# Shaping a nanobody against CEACAM7

The surface this nanobody covers lies on the Ig-like V-type domain of human CEACAM7, where strands and their neighbouring loops present a mix of aromatic, aliphatic and charged side chains.

Target sequence: TNIDVVPFNVAEGKEVLLVVHNESQNLYGYNWYKGERVHANYRIIGYVKNISQENAPGPAHNGRETIYPNGTLLIQNVTHNDAGIYTLHVIKENLVNEEVTRQFYVF

Starting nanobody: QLQLVESGGGLVQAGGSLRLSCTASGSTYLMGWFRQGPGKEREFVAVIDADGSFIYYVDSVKGRFTISRDNAKNTLYLQMNSLKSEDTAVYYCAALDPYDYSGEKYWGKGTRVTVSS

Computed backbone of the complex, before any changes:
């Protein structure tokens, strides 16, 4: 799984996309976390790949985040507190889990 | 090393209900239930993430089974309603440790569920 950050340096008040590229066919969904290490309290939002195709907002979700069916994360109205590391978990069949980290900066 | 202990299995009539529990010896991230029926391979049943809000079910149990967890007790649950003979299996708890970077799953020894007609 690869993630492209658009843009890498984002102006305060603007938006950033964490664009996910994953071709796996047997996955259950995605979870995004603020920070390098996964912790329940830092889960922002997830996407459940089922018939209903449901969003799963987490404890760190504050209404500015949108997740797309391919796992891509949009953060709108970015603040300086949004800068830093983000971790994607790709949840796959048989509890196989893939982690990828990326970061962006706010100016 | 993370240890998982399942309980709550037993004999139940078709249409009945049963609640399984799985107690973990420590903190867990992703937890799930799998089952193995007679002469079959182990199959996925349901998964739940650490905060309890990401949940995925195999289609055959959707609407009948409910996965949940109580993190204060390090315990995973599976409420099984409207049980069918096809649900007869040994049910296994599985978990990923958030601090074990190997990515290996931890498994319990299983609890047997038998659904009689």

Numbering runs sequentially along each chain, without an antibody scheme, and residues are the binder's unless marked as the target's. Every structure and effect on binding here comes from computation, not experiment. Each variant is built on and compared with the incumbent, the best design so far.

## Ala50 to Gly, Phe54 to Ile, Glu104 to Phe

Would you keep this variant or drop it?

Prediction: Drop it; modelled binding suffers.

In the incumbent, Ala50 rests on target Ala40, Phe54 lies against target Tyr28, Gly29, Tyr47, Val48 and Ile91, and Glu104 has no steady partner. The variant cannot be placed reliably. Lost packing is a plausible cause, but no single replacement can be blamed.

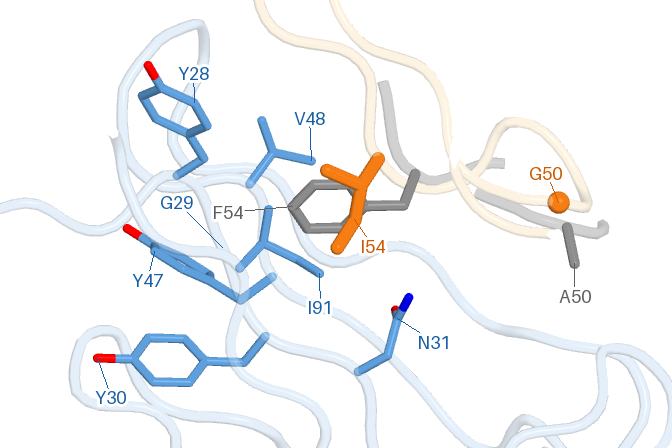
Phe54 to Ile and Ala50 to Gly near target Tyr28, Val48 and Ile91, with old side chains gray, new ones orange and target residues blue. The close-ups each come from a single predicted structure, whose polar contacts are dashed; only those that persist from model to model count as bonds in the text.

## Met31 to Ile, Ile55 to Leu, Ala94 to Trp

Would these replacements help or hurt the interaction?

Prediction: They are expected to hurt.

Met31 and Ala94 only graze target Leu95, as Ile55 does target Val48. Such faint contacts explain little, and the variant's binding position is uncertain. A bulky tryptophan might crowd the nanobody itself, though its effect is not isolated.

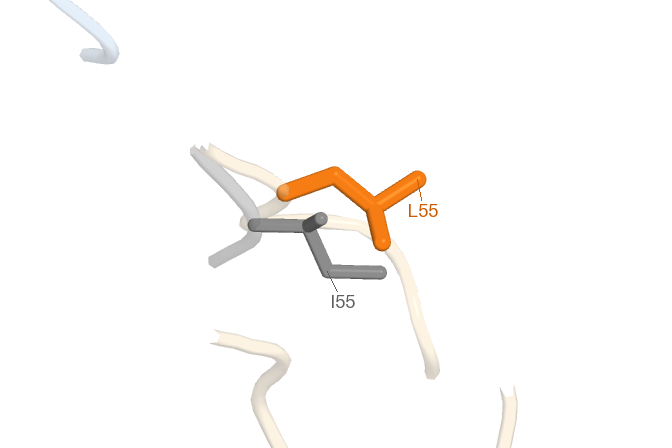
Ile55 to Leu, with no target residue near enough to draw.

## Tyr101 to Arg

Is Tyr101 to Arg a gain-of-affinity replacement?

Prediction: Yes, computed affinity improves.

Tyr101 hydrogen-bonds to target Arg37, whereas arginine forms a salt bridge with target Glu99. Pairing opposite charges probably repays the lost bond. This variant becomes the incumbent.

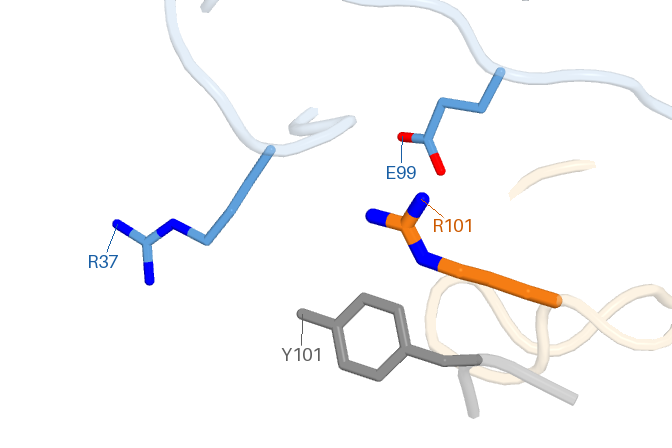
Tyr101 to Arg with target Arg37 and Glu99.

## Tyr29 to Phe, Asp49 to Gln, Ser53 to Tyr

Does this variant bind less well than the incumbent?

Prediction: Yes, far less well in the model.

Tyr29 leans on target Val38, Asp49 hydrogen-bonds to target Asn31 and pairs with the charge of target Arg43, and Ser53 hydrogen-bonds to that same arginine. No dependable complex emerges for the variant. The missing hydroxyl at 29, lost charge at 49 and added bulk at 53 could each contribute.

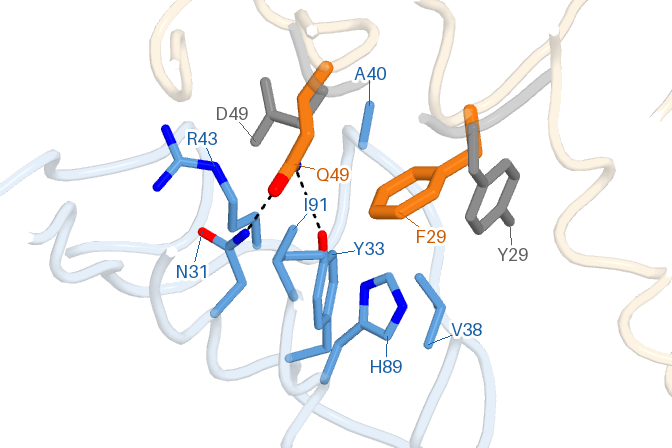
Tyr29 to Phe and Asp49 to Gln with target Asn31, Val38, Arg43 and His89.

## Ser53 to Gly

Would you keep the Ser53 to Gly variant or drop it?

Prediction: Keep it; modelled binding improves greatly.

Glycine gives up serine's hydrogen bond to target Arg43 and merely brushes that residue and target Ala56. Tyr56 also loses its packing against target Asn50, so the contacts do not explain the gain. Glycine may relieve crowding or allow a backbone turn that other residues resist. Gly53 joins Arg101 in the incumbent.

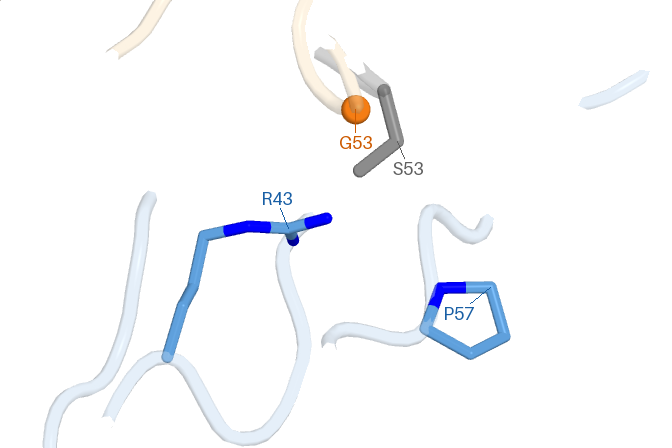
Ser53 to Gly with target Arg43 and Pro57.

## Phe54 to Leu

Would Phe54 to Leu help or hurt the interaction?

Prediction: It is expected to hurt badly.

The incumbent's ring nestles among target Tyr28, Gly29, Asn31, Val48 and Ile91, while the leucine variant has no trustworthy placement. A glycine in a strand leaves a shallow hollow, which a flat ring probably covers better than a smaller, branched side chain.

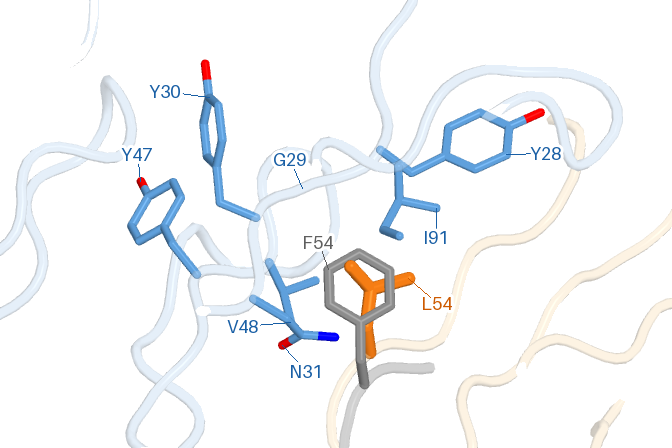
Phe54 to Leu with target Tyr28, Gly29, Val48 and Ile91.

## Ile55 to Arg, Pro98 to Lys, Lys105 to Arg

Do these replacements bring a gain in affinity?

Prediction: Yes, computed affinity improves slightly.

Position 55 still skims target Val48, and Lys98 adds a light touch on target His39 to proline's on target Val38. Arg105, like lysine, hydrogen-bonds to the backbone of target Asn94 and lies against target Leu95. Elsewhere, Tyr56 regains target Asn50 while Leu30 loses target Asn97. No replacement earns the credit alone, and all three enter the incumbent.

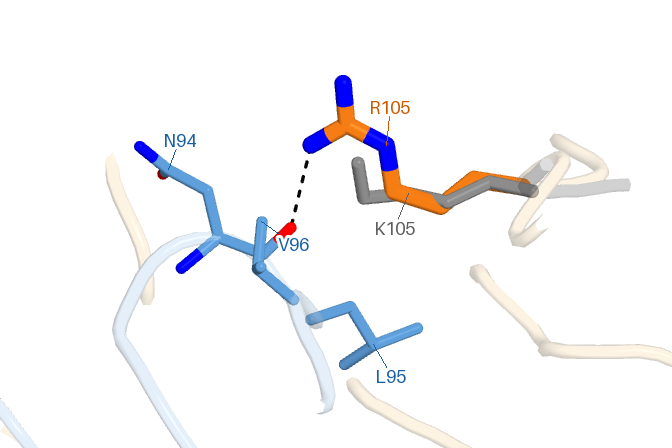
Lys105 to Arg with target Asn94, Leu95 and Val96.

## Leu96 to Arg

Does the Leu96 to Arg variant bind less well than the incumbent?

Prediction: Yes, less well in the model.

Leu96 hardly reaches target Leu95 and Asn97, whereas arginine hydrogen-bonds to both, using the backbone of the former. Other contacts appear, including a hydrogen bond from Tyr29 to target Tyr33, but Tyr29 leaves target Val38. The new bonds may not repay that shift or the cost of stripping water from a charge.

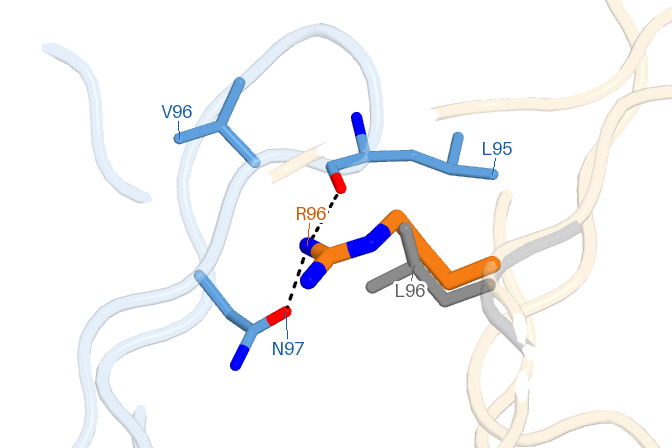
Leu96 to Arg with target Leu95, Val96 and Asn97.

## Asp51 to Glu

Would you keep the Asp51 to Glu variant or drop it?

Prediction: Drop it; modelled binding suffers.

Both acids sit against target Ala40, Arg43 and Pro59 and form a salt bridge with the arginine. The differences lie elsewhere: Tyr29 loses target Val38 and moves its hydrogen bond from target His89 to target Asn97, Leu30 gains packing on those last two, and Phe34 loses target Leu95. The longer side chain may nudge the whole nanobody.

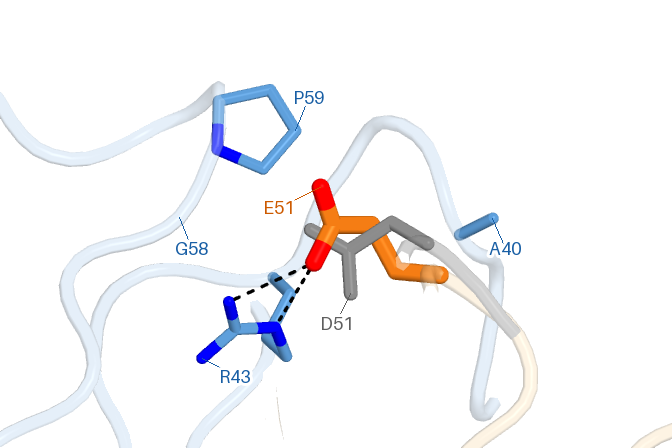
Asp51 to Glu with target Ala40, Arg43 and Pro59.

## Phe54 to Leu

With Arg55, Lys98 and Arg105 in place, would Phe54 to Leu help or hurt?

Prediction: It is again expected to hurt badly.

Phe54 covers the same patch around target Gly29, and with leucine the complex is once more uncertain. The intervening replacements apparently do not make the ring dispensable.

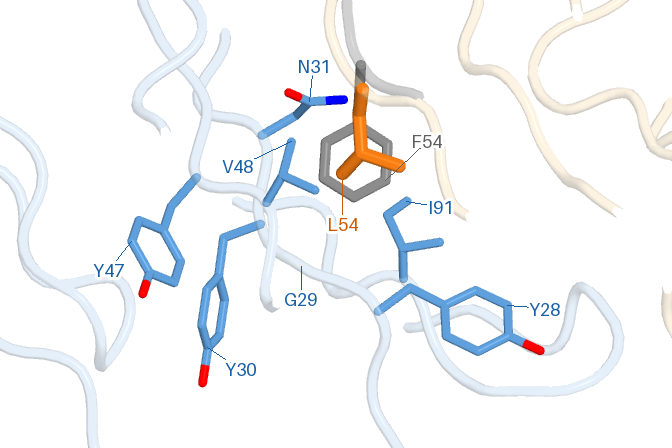
Phe54 to Leu with target Gly29, Asn31, Tyr47 and Ile91.

## Leu30 to Met, Met31 to Val, Gly53 to Asp

Is this a gain-of-affinity combination?

Prediction: No, computed affinity falls sharply.

Leu30 presses on target Ile91, while Met31 only grazes target Leu95 and Gly53 skims target Arg43 and Ala56. The variant yields no reliable structure to compare. Restoring a side chain at 53 may undo glycine's benefit, but the other replacements could also matter.

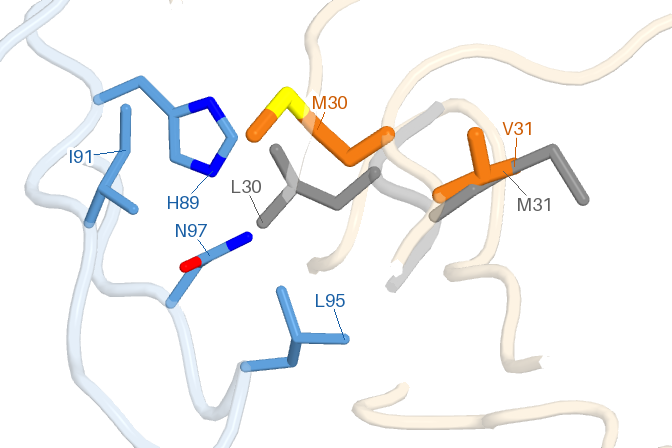
Leu30 to Met and Met31 to Val with target His89, Ile91, Leu95 and Asn97.

## Tyr56 to Trp

Does the Tyr56 to Trp variant bind less well than the incumbent?

Prediction: Yes, less well in the model.

Tyrosine rests on target Tyr28 and Asn50. Tryptophan keeps the former and trades the latter for target Val48 and a hydrogen bond to the backbone of target Lys49. Contacts at Tyr29, Leu30 and Phe34 change just as with Glu51, suggesting that extra bulk again shifts the wider interface.

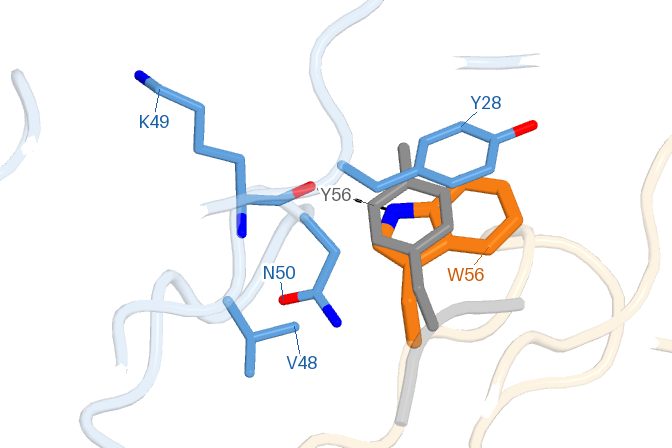
Tyr56 to Trp with target Tyr28, Val48, Lys49 and Asn50.

## Gly32 to Trp

Would you keep the Gly32 to Trp variant or drop it?

Prediction: Drop it; modelled binding suffers severely.

Gly32 lies just within reach of target Leu95, and the variant cannot be positioned with confidence. A faint contact need not mean spare room: tryptophan probably collides with the target or the nanobody's own side chains.

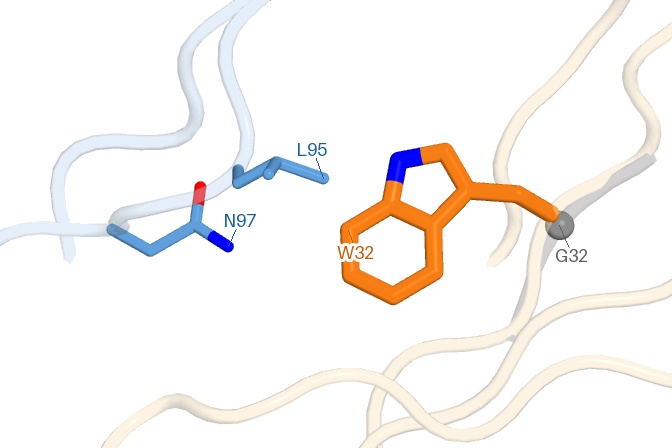
Gly32 to Trp with target Leu95 and Asn97.

## Gly53 to Gln

Would Gly53 to Gln help or hurt the interaction?

Prediction: It is expected to hurt greatly.

Glutamine keeps the faint contacts with target Arg43 and Ala56 and also brushes target Pro57. Tyr29, Leu30 and Val47 gain contacts, while Phe54 loses target Asn31. Since serine also fares far worse than glycine, this position probably needs minimal size or unusual backbone freedom.

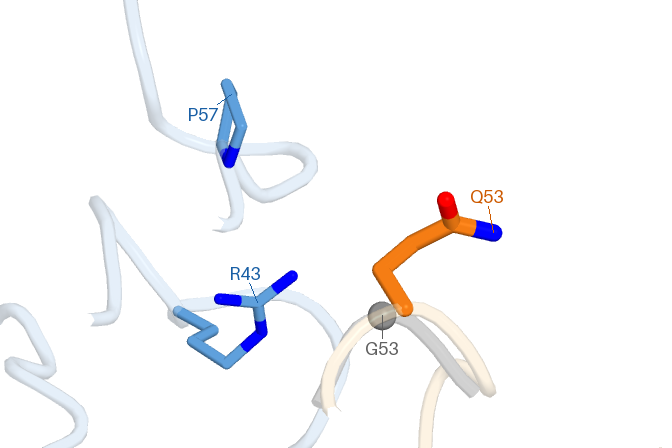
Gly53 to Gln with target Arg43 and Pro57.

## What this surface asks of a binder

The best design carries Gly53, Arg55, Lys98, Arg101 and Arg105. Its interface is confidently modelled, and it is predicted to bind far better than the start.

Final nanobody: QLQLVESGGGLVQAGGSLRLSCTASGSTYLMGWFRQGPGKEREFVAVIDADGGFRYYVDSVKGRFTISRDNAKNTLYLQMNSLKSEDTAVYYCAALDKYDRSGERYWGKGTRVTVSS

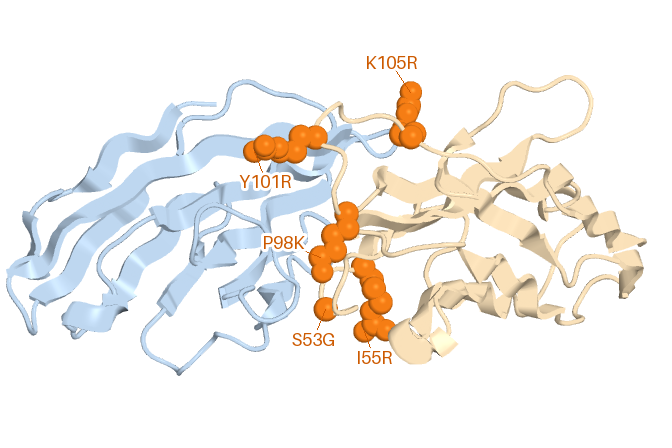
The whole final complex, with the target pale blue, the binder pale orange and side chains that differ from the start as orange spheres.

The predictions most clearly favor glycine at 53 and a phenylalanine ring at 54, over the patch around target Gly29 and Ile91. They prefer the shorter acid at 51, which joins Asp49 in pairing with target Arg43, along with tyrosine over tryptophan at 56 and leucine over arginine at 96. Arginine is favored over tyrosine at 101, although its salt bridge is not among the final design's steady contacts.

The rest of the modelled interface, not tested one position at a time, is largely aromatic and aliphatic. Tyr29 meets target Val38, His89 and Asn97, Leu30 meets target Ile91, Phe44 meets target Tyr28, and Ala50 meets target Ala40. Phe34, Val47 and Arg105 surround target Leu95.

The predictions argue against a side chain at 53, leucine at 54 and great bulk at 32. They also favor preserving the overall fit over adding a local hydrogen bond that disturbs it.